# Substitutions in a minibinder against a GatB/YqeY domain protein

The starting design is a helical minibinder of 77 residues, modelled against a GatB/YqeY domain-containing protein from a Caldilineaceae bacterium. It sits on the target mainly through its N-terminus and its fourth helix. All structures and binding outcomes here are computed, and none comes from an experiment.

Target sequence: MSIIILRERMSQDLRTAMKHRDKVAVSLLRTLMATLDNAEAVAVDHANLPKVPTTERYEVARKELTPDEIQQLLERELADRQCTRNEYVALGLTEEVTRLETEIELIAAYL

Starting binder: SIKRLREFAERFINGEFDGELKEFAKEFEKKNPKKVKKIKKLMKKEDLTEEELKELVKLLAKFKTDFAEFQYLKRRQ

Structure prediction before any mutation:
Amino acid sequence: MSIIILRERMSQDLRTAMKHRDKVAVSLLRTLMATLDNAEAVAVDHANLPKVPTTERYEVARKELTPDEIQQLLERELADRQCTRNEYVALGLTEEVTRLETEIELIAAYL
Amino acid sequence: SIKRLREFAERFINGEFDGELKEFAKEFEKKNPKKVKKIKKLMKKEDLTEEELKELVKLLAKFKTDFAEFQYLKRRQ
């Protein structure tokens, strides 16, 4: 799935979650979209692109995430939450476990 | 993982941050001064009770979640 299609789906899902007052989904979708933004910004920095000097606003060429990079990013987010969920179960943080289970299901829907 | 939450919070405590995290950290501390004080206190302890660990985990999860929301909203403003 391309980054353009993924962002459009996430934007639509975010609007739906806001209409339904689904705080967990709103927070997760915003987190995922920020994660995608950060991943694309890092890729540009490592490409050693020239920068426009001074105070002028410049258009920096962006390297779009590939479908494989998107999959790896989403799988890392999923695995981290699965790990955290198991840790919260051991601590008896029941409400937080329920939230993480919801977040895990939401991420998995994009894979 | 709890380990990754602690690593992220250590960047905040040690001042290992770029402009966005620095800007967020100032706003988060302004809005949540007691929580920041508690995070700093608990992060310095070598041994935490089970209740202290639960409290720290909740505080760090909020800190990380609020940072992600800050990043998202900054681009839309």
């Amino acid at each position: 799935m391309s980054i353009i299609i993924l962002r459009e789906r996430m934007s639509q899902d975010l609007r739906t979650a806001m209409k339904h007052r689904d705080k967990v989904a709103v927070s997760l979708l915003r987190t995922l979209m920020a994660t995608l933004d950060n991943a694309e910004a890092v890729a540009v920095d490592h490409a050693n692109l020239p920068k426009v000097p001074t105070t002028e606003r410049y258009e920096v060429a962006r390297k779009e995430l590939t479908p494989d990079e998107i999959q790896q990013l989403l799988e890392r987010e999923l695995a981290d939450r699965q790990c955290t969920r198991n840790e919260y179960v051991a601590l008896g943080l029941t409400e937080e476990v329920t939230r993480l289970e919801t977040e895990i299901e939401l991420i998995a829907a994009y894979l | 993982s709890i380990k990754r939450l602690r690593e992220f919070a250590e960047r905040f405590i040690n001042g290992e941050f770029d402009g966005e995290l620095k800007e967020f950290a100032k706003e988060f501390e302004k809005k949540n001064p007691k929580k920041v004080k508690k995070i700093k206190k608990l992060m310095k302890k070598e041994d935490l009770t089970e209740e202290e660990l639960k409290e720290l985990v909740k505080l760090l999860a909020k800190f990380k979640t609020d940072f992600a929301e800050f990043q998202y909203l900054k681009r839309r403003q």

At the binder's N-terminus, Ser1 makes backbone hydrogen bonds with target Asp80 and Thr84, Ile2 rests on Glu87 and Tyr88, and Arg4 forms a salt bridge with Asp80. Early in helix 4, binder Leu53, Lys54 and Val57 cover target Tyr88, Leu91 and Leu93, while Lys58 pairs with Glu96. Further along, binder Ala68 meets target Thr31, Glu69 pairs with Arg30, Tyr72 lies against Leu14, Arg30 and Met33, and Arg75 rests on Asp37.

Each round applies several substitutions to the best design so far, called the parent, and is compared with it. Substitutions always refer to the binder.

## Round 1: S1N+E20N+Y72F

S1N+E20N+Y72F is a much poorer predicted binder than the parent. Asn1 keeps the backbone hydrogen bond to target Thr84 but loses the one to Asp80. Phe72 covers the same target residues as tyrosine, and position 20 stays off the interface. The lost bond or the missing hydroxyl may matter, though the contacts hardly explain so large a drop.

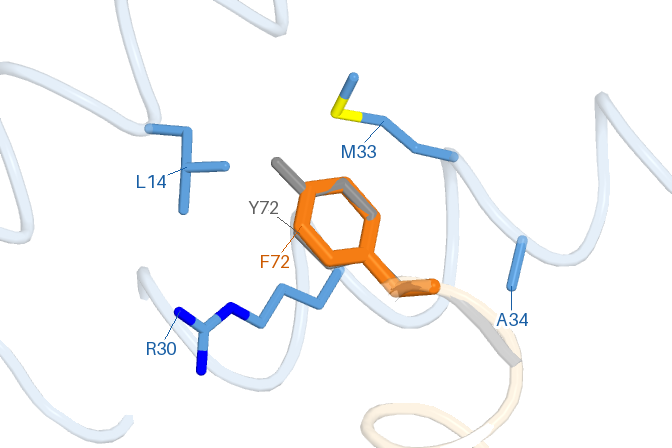
Y72F beside target Leu14, Arg30, Met33 and Ala34, with the old side chain gray, the new one orange and target residues blue. Here and below, any dashes link polar atoms that lie close in one sampled model; the text counts only contacts that most of the models share.

## Round 2: I2K+L53Q+R76T

With I2K+L53Q+R76T, predicted binding is far weaker, and the model cannot place the binder reliably. In the parent, Ile2 lies on target Glu87 and Tyr88, Leu53 covers Leu91, and Arg76 only grazes Met33. Turning two hydrophobic contact residues polar is a plausible cause.

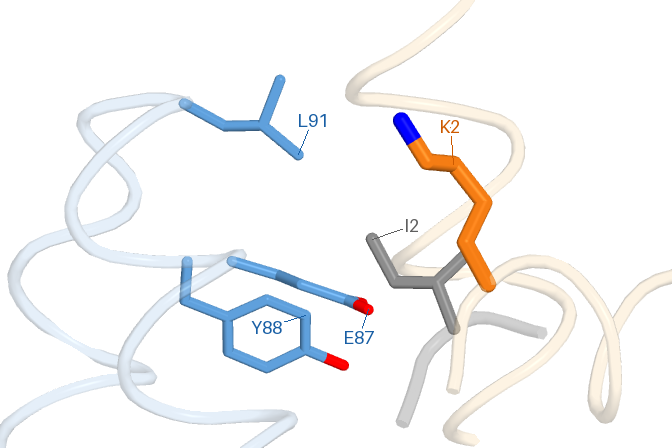
I2K with target Glu87, Tyr88 and Leu91.

## Round 3: R4E+I13V+K41E+L60I

R4E+I13V+K41E+L60I reduces predicted binding. Glu4 gives up the salt bridge to target Asp80, whose charge it now shares, although binder Ile2 gains contact with Leu91. The other changed positions make no lasting target contact before or after, so the charge reversal is the most visible suspect.

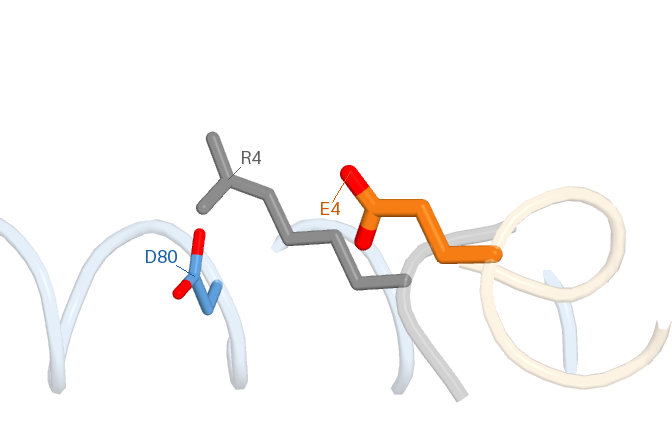
R4E with target Asp80.

## Round 4: K54R+E69Q+Y72Q

K54R+E69Q+Y72Q is predicted to be very damaging, and no dependable pose emerges. The parent's Lys54 lies across target Leu91 and Leu93 and hydrogen-bonds to the Leu91 backbone. Arginine keeps its charge, whereas glutamines remove both the acid facing target Arg30 and the ring over Leu14 and Met33, probably the costlier changes.

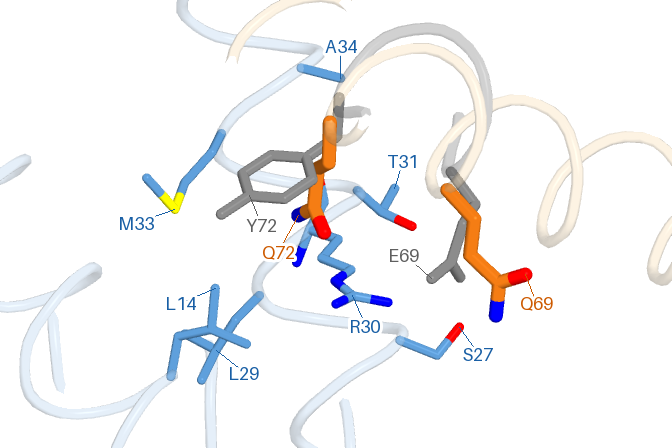
Y72Q and E69Q, laid onto the parent's pose, with target Leu14, Ser27, Leu29, Arg30, Thr31, Met33 and Ala34.

## Round 5: S1D+I2W+K58V+E69Q

Predicted binding is greatly reduced by S1D+I2W+K58V+E69Q. Asp1 makes its backbone hydrogen bond with target Glu87 instead of Asp80 and Thr84, and bulky Trp2 keeps none of isoleucine's contacts. Val58 and Gln69 cannot form the salt bridges to target Glu96 and Arg30, and only brush the surface. These losses cannot be separated.

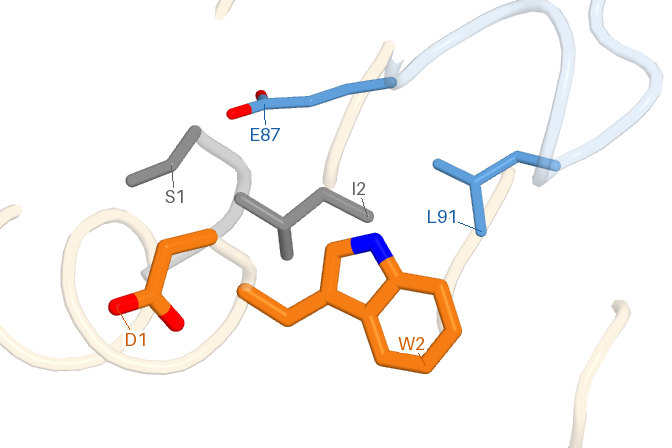
S1D and I2W with target Glu87 and Leu91, the old binder laid onto the new pose.

## Round 6: K58R+Y72T+R76P

K58R+Y72T+R76P gives a far poorer predicted binder with no well-defined placement. Arg58 could in principle still pair with target Glu96. Threonine, however, is probably too short to replace the Tyr72 ring over Leu14 and Met33, and proline may distort the end of helix 4.

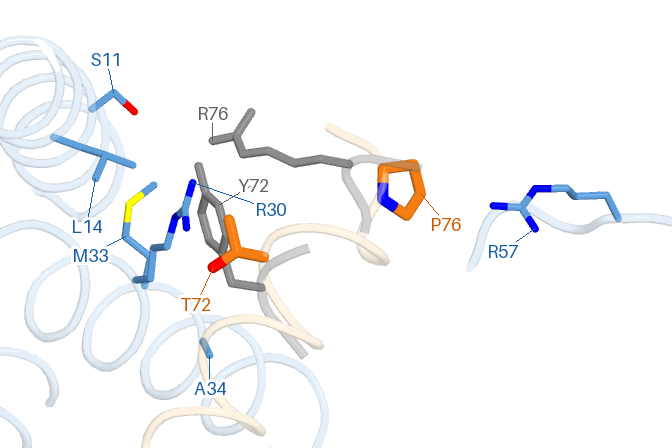
Y72T and R76P, laid onto the parent's pose, with target Ser11, Leu14, Arg30, Met33, Ala34 and Arg57.

## Round 7: R4K+L5D+E10Q

R4K+L5D+E10Q is a better predicted binder and becomes the parent. Lys4 stays positive but only grazes target Asp80, Asp5 loses leucine's faint contact with Tyr88, and position 10 remains off the interface. These contacts do not explain the gain, but they suggest that the Arg4 salt bridge is dispensable.

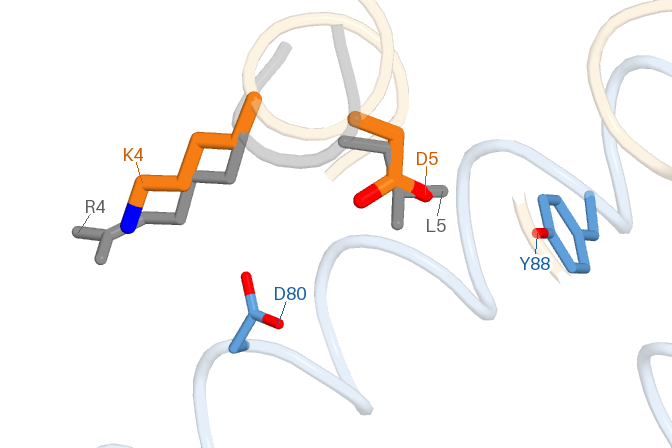
R4K and L5D with target Asp80 and Tyr88.

## Round 8: A61S+E69D+Y72W

Predicted binding is much weaker with A61S+E69D+Y72W, and the binder shifts. Asp69 pairs with target Lys23 instead of Arg30, Trp72 leaves its patch for Arg21, and Ser61 moves from the edge of Tyr88 to Glu96. Binder Lys4, Asp5 and Glu20 find new polar partners, while Ala68 and Arg75 lose their contacts. A shorter acid and a larger ring may not fit the original arrangement.

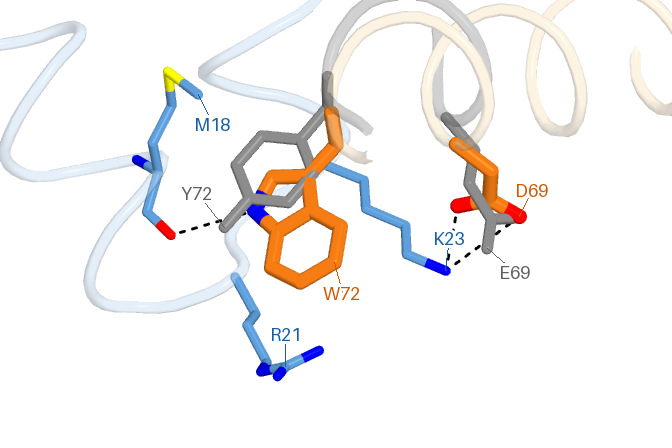
Y72W and E69D with target Met18, Arg21 and Lys23, the old binder laid onto the new pose.

## Round 9: I2L+K64E+R76S

I2L+K64E+R76S is predicted to be highly damaging. Leu2 keeps isoleucine's contacts and adds target Leu91, and Glu64 brushes Arg99 where lysine brushed Asp80. Ser76 loses the salt bridge that Arg76 makes with target Asp37 in this parent. The pose shifts, giving binder Lys4, Asp5 and Glu20 new partners but pulling Leu53, Ala68 and Glu69 from theirs. That displacement may account for the drop.

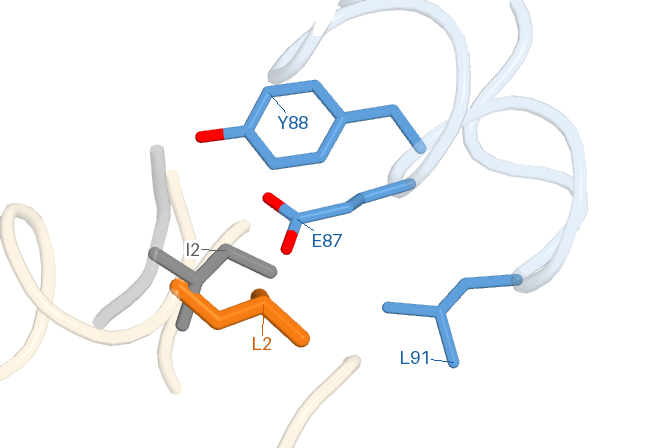
I2L with target Glu87, Tyr88 and Leu91.

## Round 10: S1D+E50A+A61G+Q71R

S1D+E50A+A61G+Q71R sharply reduces predicted binding and leaves the pose uncertain. Of the replaced residues, only Ser1 has firm contacts, with target Asp80 and Thr84. Aspartate there may be repelled by the acidic surroundings, and Gly61 could also loosen helix 4.

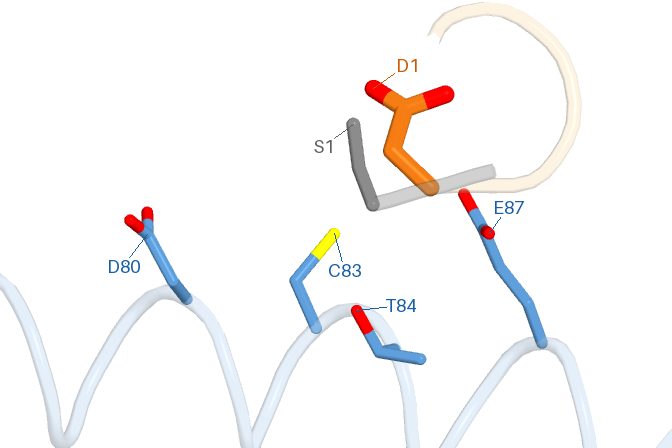
S1D with target Asp80, Cys83, Thr84 and Glu87.

## Round 11: V57W+E69Q+R76K

V57W+E69Q+R76K is a much poorer predicted binder, for which the model settles on no pose. The parent's Val57 fits against target Tyr88 and Leu93, where tryptophan may be too large. Gln69 also removes the charge that pairs with Arg30, while Lys76 keeps a positive charge for Asp37.

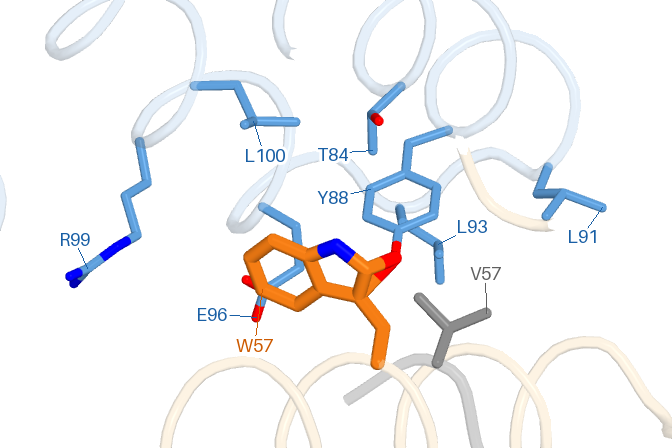
V57W with target Thr84, Tyr88, Leu91, Leu93, Glu96, Arg99 and Leu100.

## Round 12: A68E+Y72N+R76E

Under A68E+Y72N+R76E, predicted binding is far weaker. Glu68 loses most of alanine's contact with target Thr31, and Asn72 keeps Arg30 but leaves Leu14 and Met33. Glu76 pairs with Arg30 rather than Asp37, and binder Glu69 loses its own bridge to Arg30. Added packing on target Leu91 and Leu93 apparently does not compensate.

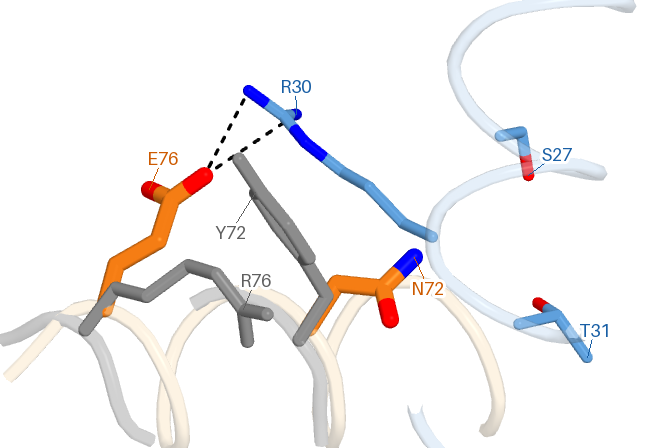
Y72N and R76E with target Ser27, Arg30 and Thr31, the old binder laid onto the new pose.

## Round 13: F12Y+E50K+V57A+K58V

F12Y+E50K+V57A+K58V improves predicted binding and is carried forward. Lys50 lies against target Leu91, which glutamate only grazed. Ala57 keeps Tyr88 but gives up Leu93, now covered by Val58 as that position leaves Glu96. Binder Lys54 trades its hydrogen bond to Leu91 for packing, and position 12 stays off the interface.

Better coverage of this hydrophobic patch may explain the gain. K58V also appears in round 5, so its value probably depends on the accompanying substitutions.

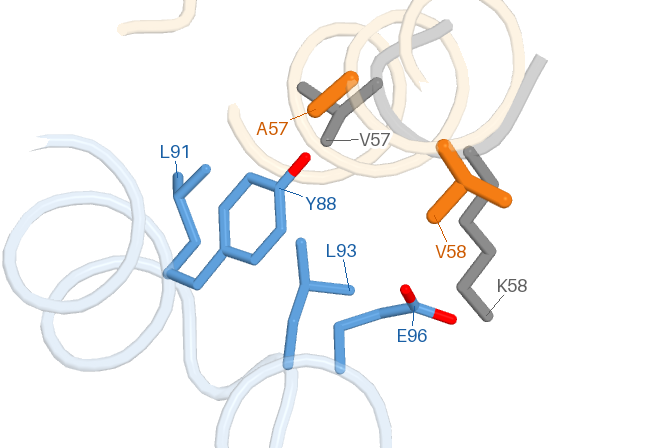
V57A and K58V with target Tyr88, Leu91, Leu93 and Glu96.

## Round 14: S1Y+K4R+A57W+R75Y

S1Y+K4R+A57W+R75Y is predicted to be severely damaging, with no reliable placement. Tryptophan at 57 may again crowd target Tyr88, and Tyr1 adds bulk near Asp80 and Thr84. Tyrosine is also unlikely to reproduce the hydrogen bonds from Arg75 to target Asn38 and the Ala34 backbone. K4R simply restores the starting residue.

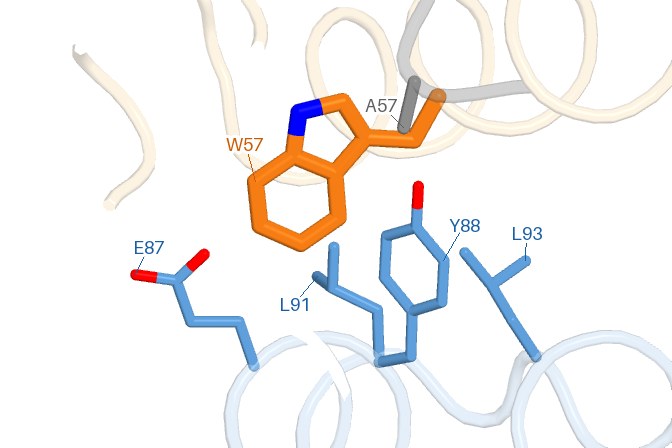
A57W with target Glu87, Tyr88, Leu91 and Leu93.

## Round 15: K4N+V58G+R75N

K4N+V58G+R75N leaves predicted binding greatly reduced. Gly58 has no side chain to cover target Leu93. Asn75 hydrogen-bonds to Asp37 but no longer reaches Ala34 or Asn38, and Asn4 drops a faint contact with Asp80. Binder Ser1 and Lys54 also lose their hold on Asp80 and Leu91, respectively, suggesting that the interface loosens widely.

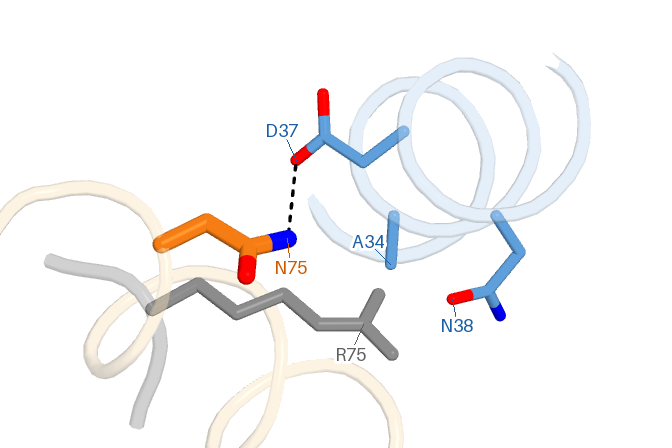
R75N with target Ala34, Asp37 and Asn38.

## Round 16: I2L+K50R+R76A

I2L+K50R+R76A is a poorer predicted binder. Leu2 reproduces isoleucine's contacts, and Arg50 adds hydrogen bonds to the backbone of target Ala90 and Leu91. Ala76, though, loses the salt bridge to Asp37 and gains nothing in return, which may outweigh those additions.

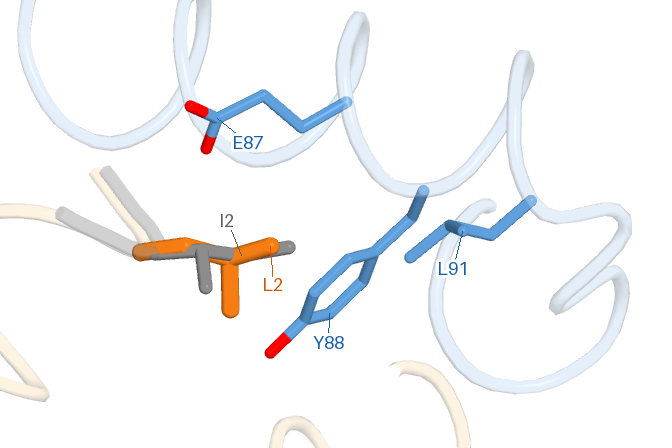
I2L with target Glu87, Tyr88 and Leu91.

## Round 17: L21G+V36A+R76H

Predicted binding is stronger with L21G+V36A+R76H, and all three substitutions are kept. Arg76 pairs with target Asp37 but sits close to the like-charged target Arg7. His76, probably neutral, hydrogen-bonds to Asp37 without that repulsion, and binder Arg75 now forms the salt bridge. Binder Ala57 also gains a backbone hydrogen bond with Tyr88, and Val58 reaches Glu96. Positions 21 and 36 make no lasting target contact, though they could contribute indirectly.

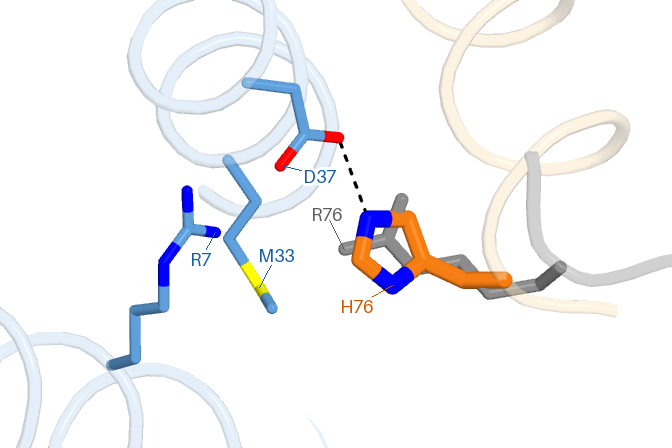
R76H with target Arg7, Met33 and Asp37.

## The resulting design

The best design overall carries R4K+L5D+E10Q+F12Y+L21G+V36A+E50K+V57A+K58V+R76H, from rounds 7, 13 and 17. It is a far better predicted binder than the starting design, and its interface is modelled with confidence.

Final binder: SIKKDREFAQRYINGEFDGEGKEFAKEFEKKNPKKAKKIKKLMKKEDLTKEELKELAVLLAKFKTDFAEFQYLKRHQ

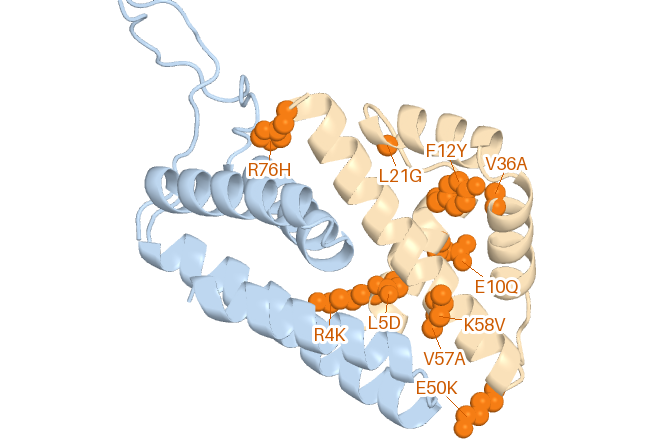
The whole final complex, with the target pale blue, the binder pale orange and side chains that differ from the start as orange spheres.

## What this target wants from a binder

No substitution is tested alone, so these preferences are inferred from combinations. Around target Asp80, Thr84 and Glu87, the predictions favor a small Ser1 making backbone hydrogen bonds, a hydrophobic Ile2 and a positive residue at binder position 4. Acids at 1 or 4 and bulky rings at 1 or 2 occur only in poorer predicted binders.

Over target Tyr88, Leu91 and Leu93, they favor nonpolar coverage from binder Leu53, a small residue at 57, valine at 58 and the carbon chains of Lys50 and Lys54. They argue against tryptophan at 57 and glycine at 58.

At the far end of helix 4, they favor Ala68 against target Thr31, Glu69 paired with Arg30, and Tyr72 over Leu14, Arg30 and Met33. Every variant that alters Glu69 or Tyr72, even conservatively, is a much poorer predicted binder. Finally, the predictions favor the long reach of Arg75 to target Ala34, Asp37 and Asn38, and a residue at 76, such as histidine, that hydrogen-bonds to Asp37 without bringing positive charge near target Arg7.